Client: The target is a bacterial hemerythrin-like domain-containing protein.

Target sequence: MGKIIWSSAYSVQSAFIDHQHQILVGIVNDFNQAIARGEGMKTAYSILNRLIQYAEQHFRDEEKLMEIARYPAEQLQAHIREHEKLTEDIFRHGENWHSYGKEALPEIGRFLKEWLLDHILTSDMKYSKYVANVDDAFLSVR

Starting minibinder: SEQANVIDEIRFIPYILNRLKAEGASEEERAAKARYLTREAIPYLPRKRRFLRRLSRFNRRFGLQ

The predicted pose of the binder on its target:
């Protein structure tokens, strides 16, 4: 399983969000490295739980940033719906492993990698020009 | 309280306040901004509650607390 290597091509032009995306990449890499080391389902589940909780907080922060940046409201609502779907998809994949045991872990690992990268490279890129100015706008409120 | 719980879950607020401090904003200005950002976070409470219920169901299914 390939490790995700952070690249400037993943940047959405917000240092705050880019840092959070790097943390998410790290958690997905932790999951896949645990599988590669042959670690059991309890460890893999613990890492997945960490990912789910961090992703939820990240999604709320990202949505708030997009709102402050005046991302168009209809597109913001579609992005929120995508976040809800992604979160539920992770829950469902984790629940499916119960039926298949540790043989399902590599499939979950591939899903997590695709889930994260596809979301960043397609949906998150759409907001990058809006959020590039937000840090300055917050600071200018002083 | 609910407001305090929402603040704990929105890391964007401390990021903004730290940036304002580094740029020379007064404690009064930062406190006013914190109150504003906290109020803007309140609408997320119902979504957070739904998420926590879903997470609890997930954790119970697989024996985590």
């Amino acid at each position: 399983m390939g490790k995700i290597i952070w690249s400037s091509a993943y940047s959405v032009q917000s240092a705050f969000i880019d840092h959070q995306h790097q943390i998410l990449v790290g958690i997905v890499n932790d999951f896949n490295q645990a599988i590669a080391r042959g670690e059991g389902m309890k460890t893999a589940y613990s890492i997945l739980n960490r990912l789910i909780q961090y992703a939820e907080q990240h999604f709320r922060d990202e949505e708030k940033l997009m709102e402050i940046a005046r991302y168009p409201a209809e597109q913001l609502q579609a992005h929120i719906r995508e976040h809800e779907k992604l979160t539920e998809d992770i829950f469902r994949h984790g629940e499916n492993w119960h039926s298949y045991g540790k043989e399902a872990l590599p499939e979950i690992g591939r899903f997590l990698k695709e889930w994260l990268l596809d979301h960043i490279l397609t949906s998150d890129m759409k907001y990058s020009k809006y959020v590039a100015n937000v840090d300055d706008a917050f600071l200018s409120v002083r | 309280s609910e407001q305090a719980n929402v603040i704990d879950e929105i890391r964007f607020i401390p990021y903004i306040l730290n940036r304002l401090k580094a740029e020379g904003a007064s404690e009064e200005e930062r406190a006013a901004k914190a109150r504003y950002l906290t109020r803007e976070a309140i609408p997320y409470l119902p979504r957070k509650r739904r998420f926590l219920r879903r997470l609890s169901r997930f954790n119970r299914r697989f024996g985590l607390q």

Consultant: The structures and binding outcomes we discuss are all computed predictions, not laboratory measurements.

Client: What does Gln3→Arg do for the binder?

Consultant: It ranks about the same as the start, which remains the current lead. Neither side chain holds a steady target contact from this spot early in helix 1, so the added charge has no partner.

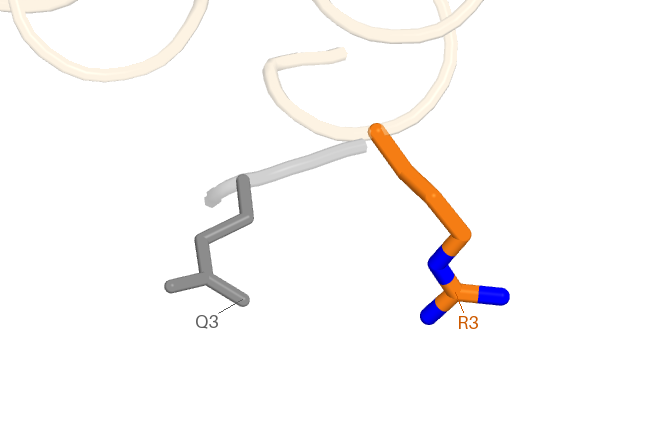
Gln3→Arg, with the old binder laid onto the new pose, the old side chain gray and the new one orange; target residues, blue in close-ups, are too distant to appear. Each close-up shows one of several predicted models, with close polar atoms joined by dashes; the text follows the consensus of the predictions, so the two can differ.

Client: And Lys33→Asp, in helix 2?

Consultant: The ranking holds level, so lysine stays. It only grazes the target's Phe138 and Val141, whereas aspartate forms a salt bridge with target Arg70. That pairing may do little more than repay the cost of taking both charges out of water.

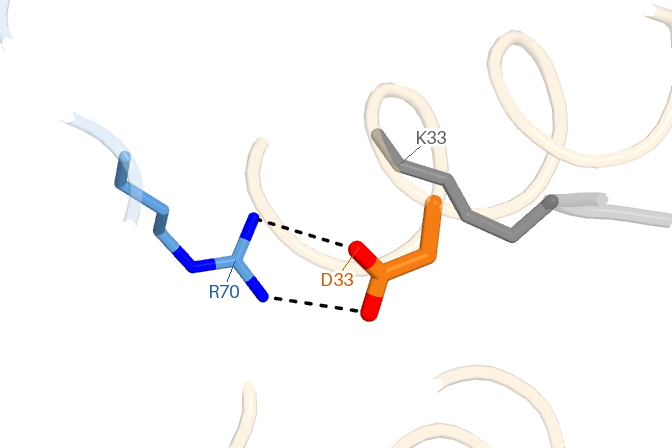
Lys33→Asp beside target Arg70, with the old binder laid onto the new pose.

Client: How about Tyr15→Thr, in helix 1?

Consultant: It ties with the current lead and is dropped. Tyrosine rests against the target's Phe16 and Asp135, while the shorter threonine finds no steady partner. The ring seems dispensable in this pose.

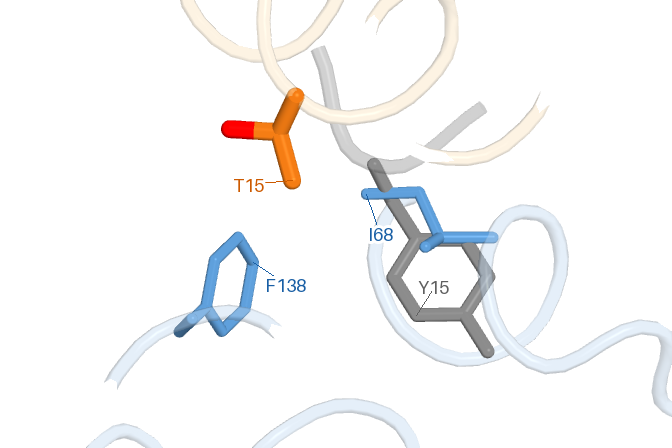
Tyr15→Thr near target Ile68 and Phe138, with the old binder laid onto the new pose.

Client: What happens with Pro43→Ala, in helix 2?

Consultant: This design ranks far better and becomes the current lead. Neither residue steadily touches the target, but the pose shifts. Binder Tyr36 and Tyr44 gain hydrogen bonds to target Glu67 and Glu56, respectively, while binder Glu40 loses its salt bridge to target Lys64. Proline lacks the backbone hydrogen needed for regular helical bonding, so alanine probably lets the helix present its other side chains more favorably.

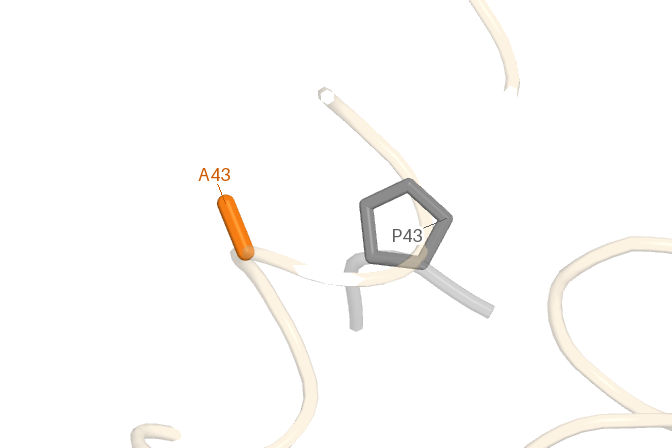
Pro43→Ala, with no target residue close enough to draw.

Client: And Tyr44→His, next door?

Consultant: It ranks worse, so tyrosine stays. Histidine still leans on target Arg60 but loses the hydrogen bond to target Glu56, plausibly because it cannot reach as far as tyrosine's hydroxyl. The salt bridge from binder Glu9 to target Lys64 also disappears.

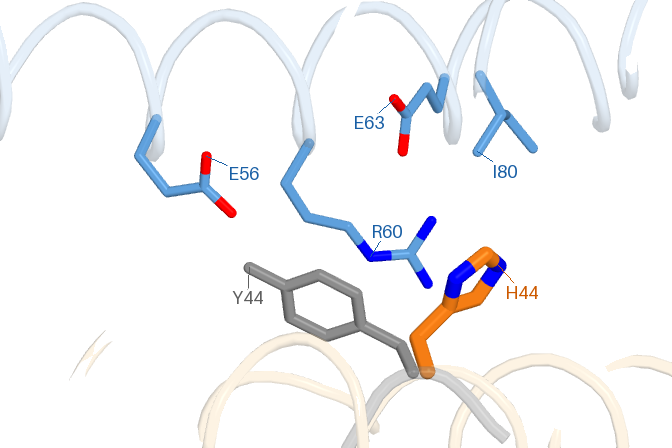
Tyr44→His among target Glu56, Arg60, Glu63 and Ile80.

Client: What about Pro46→Arg, in the same helix?

Consultant: That ranks better and joins Ala43 in the current lead. Position 46 has no steady target contact before or after. Elsewhere, binder Phe12 and Tyr15 settle against target Glu67 and Ile68, and binder Lys33 pairs with that glutamate. Binder Tyr36 lets go of it, and binder Arg47 loses a salt bridge to target Glu84. A more regular helix is a likely explanation, though arginine's charge could contribute.

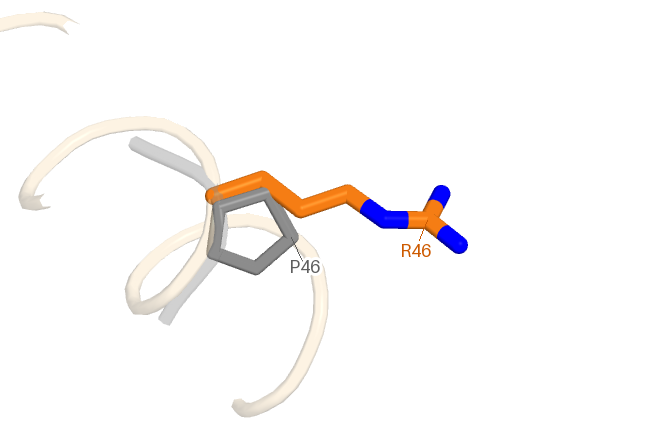
Pro46→Arg, with no target residue within drawing distance.

Client: How does Phe62→His fare, at the end of helix 2?

Consultant: About the same, and it is not kept. Phenylalanine lies against the target's Tyr45, Gly94, Glu95 and His98. Histidine retains Tyr45 and His98, suggesting that a smaller, more polar ring suffices at this edge.

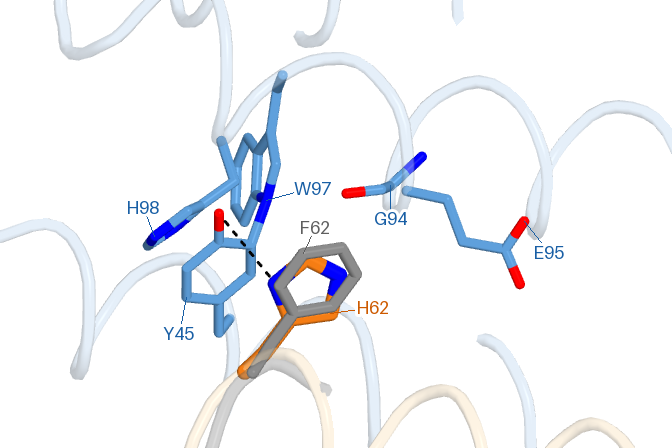
Phe62→His beside target Tyr45, Gly94, Glu95, Trp97 and His98.

Client: What does Glu9→Lys do in helix 1?

Consultant: The design ranks worse and is set aside. Glutamate forms salt bridges with the target's Arg60 and Lys64; lysine loses them and merely brushes target Arg142. Binder Tyr44 and Arg47 also lose their bonds to target Glu56 and Glu63. The basic patch appears to favor an acidic partner, which may help position the rest of the binder.

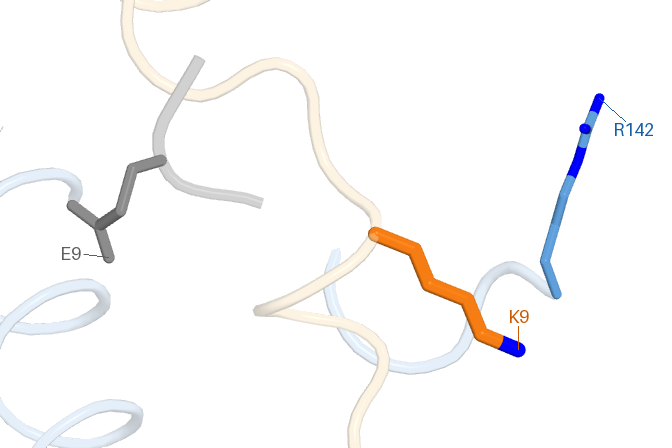
Glu9→Lys near target Arg142, with the old binder laid onto the new pose.

Client: And Tyr44→Asp?

Consultant: It ranks worse than the current lead, which stands. The hydrogen bond to target Glu56 and the packing against target Arg60 give way to a negative charge near target Glu63. Binder Lys48 also loses its salt bridge to target Glu56. Repulsion may contribute, but since histidine also falls short, the shared problem is probably losing tyrosine's long, hydroxyl-tipped ring.

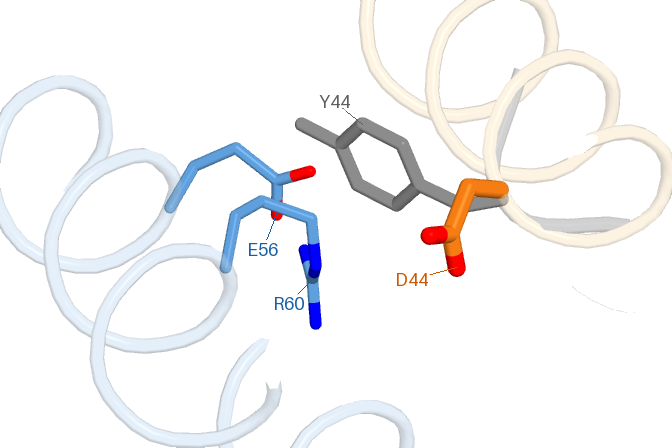
Tyr44→Asp beside target Glu56 and Arg60.

Client: What about Pro14→Ile, in helix 1?

Consultant: It ranks better, so the current lead now carries Ile14, Ala43 and Arg46. Neither proline nor isoleucine steadily contacts the target, but binder Arg19, further along the helix, now rests on target Ile68. I infer an indirect benefit from a steadier helix or better packing within the binder.

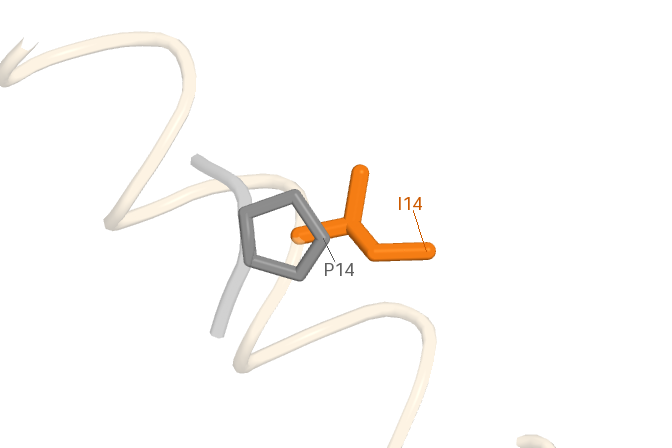
Pro14→Ile, with no target residue near enough to show.

Client: How does Glu40→Gly do, in helix 2?

Consultant: The ranking is essentially unchanged, and glutamate stays. Its hydrogen bond to target Gln77 goes, and glycine scarcely reaches target Arg60. Binder Tyr36 regains its hydrogen bond to target Glu67, which may compensate.

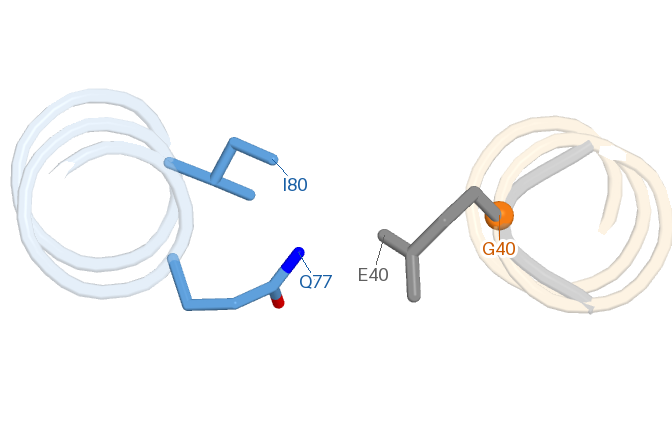
Glu40→Gly near target Gln77 and Ile80.

Client: And Leu55→Glu, further along that helix?

Consultant: Far worse, so leucine stays. It nestles against the target's Gln53 and Phe91. With glutamate, the binder cannot be placed reliably, leaving no new contacts to interpret. The likely cost is forcing a charge into a spot suited to nonpolar packing.

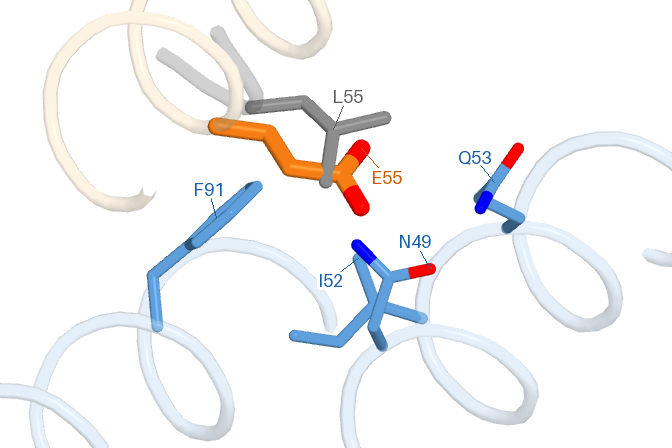
Leu55→Glu laid onto the earlier design's pose, with target Asn49, Ile52, Gln53 and Phe91.

Client: What happens with Phe58→Lys, a turn away?

Consultant: This one ranks far worse and is discarded. Phenylalanine sits among the target's Tyr45, Ile52, Phe91, Gly94 and Glu95, where the glycine leaves room for a ring. The lysine design has no trustworthy predicted arrangement. Presumably a flexible, charged chain cannot replace that broad hydrophobic surface, even with a glutamate nearby.

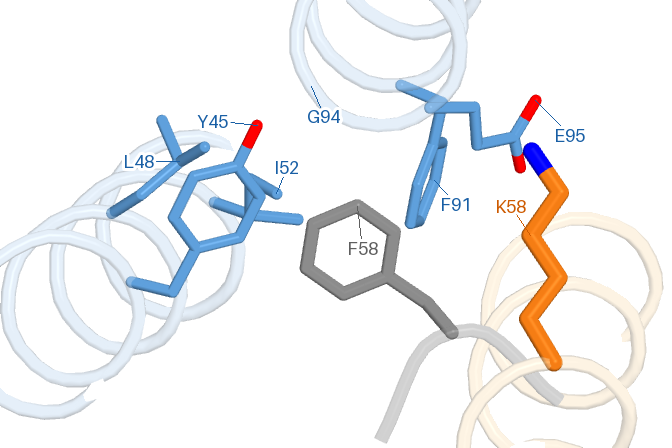
Phe58→Lys laid onto the earlier design's pose, with target Tyr45, Leu48, Ile52, Phe91, Gly94 and Glu95.

Client: How about Glu40→Arg?

Consultant: It ranks level with the current lead and is not adopted. Arginine trades the hydrogen bond to target Gln77 for contact with target Leu76 and Ile80. Binder Tyr36 engages target Glu67 as binder Lys33 and Leu37 release it. With glutamate, glycine and arginine ranking alike, position 40 looks permissive.

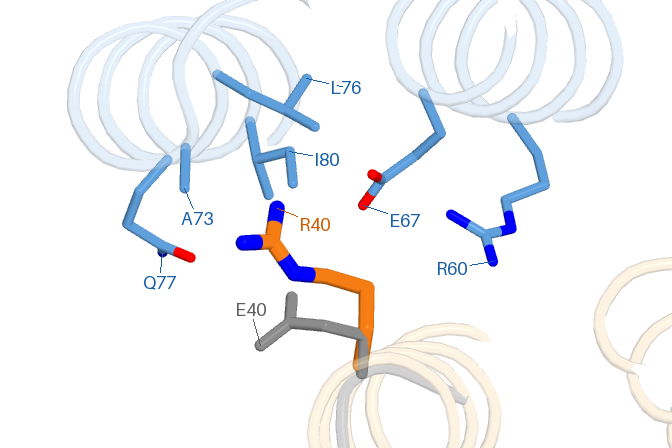
Glu40→Arg among target Arg60, Glu67, Ala73, Leu76, Gln77 and Ile80.

Client: And Phe12→Tyr, in helix 1?

Consultant: There is no real change in rank, so phenylalanine remains. Both rings lie against the target's Lys64, Glu67, Ile68 and Phe138. The added hydroxyl is accommodated but finds no hydrogen bond on the target.

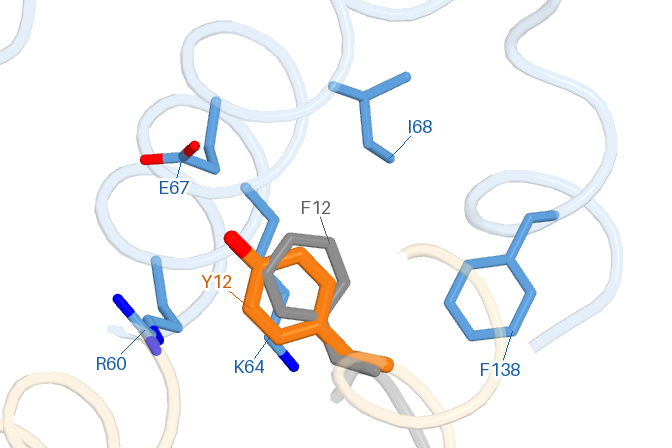
Phe12→Tyr beside target Arg60, Lys64, Glu67, Ile68 and Phe138.

Client: What does Arg47→Gly do in helix 2?

Consultant: It ranks about the same and is not carried forward. Arginine forms a salt bridge with target Glu63 and touches target Glu84; glycine does neither. Those contacts may be worth little, or a new hydrogen bond from binder Tyr36 to target Gln77 may offset them.

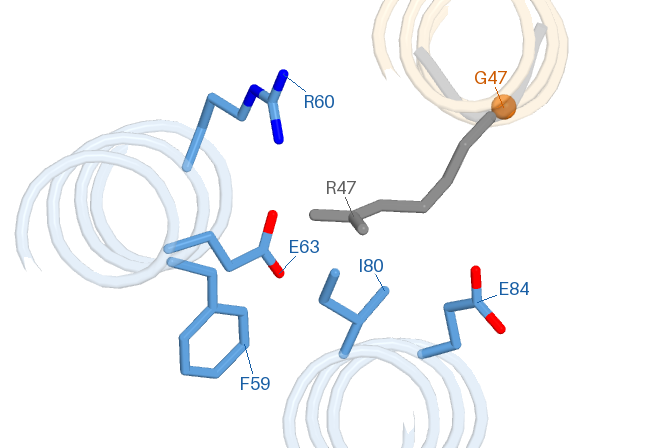
Arg47→Gly near target Phe59, Arg60, Glu63, Ile80 and Glu84.

Client: And Arg50→Trp, in the same helix?

Consultant: The two designs rank alike, so arginine stays. It only skims target Glu84, while tryptophan reaches target Phe91. The contacts do not explain why this extra aromatic packing brings no gain.

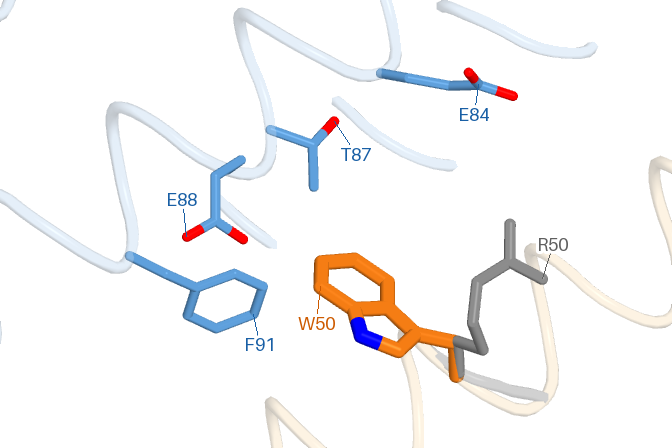
Arg50→Trp beside target Glu84, Thr87, Glu88 and Phe91.

Client: Which design ranks best overall?

Consultant: Pro14→Ile + Pro43→Ala + Pro46→Arg. It ranks far better than the start, and its interface is predicted with confidence.

Final sequence: SEQANVIDEIRFIIYILNRLKAEGASEEERAAKARYLTREAIAYLRRKRRFLRRLSRFNRRFGLQ

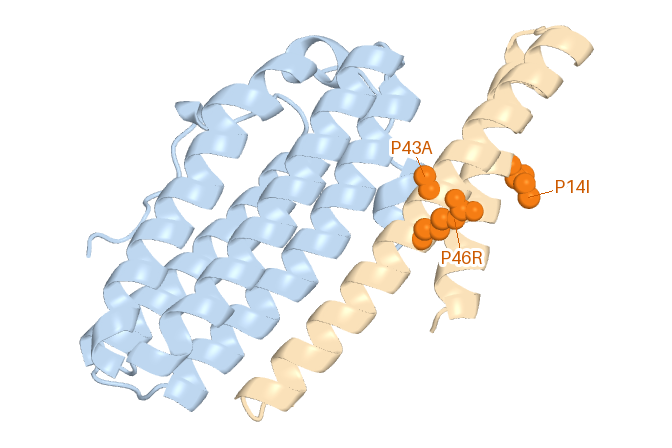
The final complex, with the target pale blue, the binder pale orange, and binder Ile14, Ala43 and Arg46 as orange spheres.

Client: So what does this target want from a binder?

Consultant: The predictions favor a hydrophobic anchor on helix 2: leucine at 55 and phenylalanine at 58, covering the target's Tyr45, Ile52 and Phe91 patch. Binder Phe51 shares that patch, though no mutation tests it, and position 62 accepts either phenylalanine or histidine.

They also favor an acid at binder position 9, facing target Arg60 and Lys64, and tyrosine at binder position 44, reaching target Glu56. Binder position 12 takes phenylalanine or tyrosine, while 40, 47 and 50 tolerate very different side chains.

For predicted binding, avoid charges at binder positions 55 and 58, a positive residue at 9, and shorter replacements at 44. Avoid proline at 14, 43 and 46 as well: every gain here comes from replacing a helical proline that has no steady contact with the target.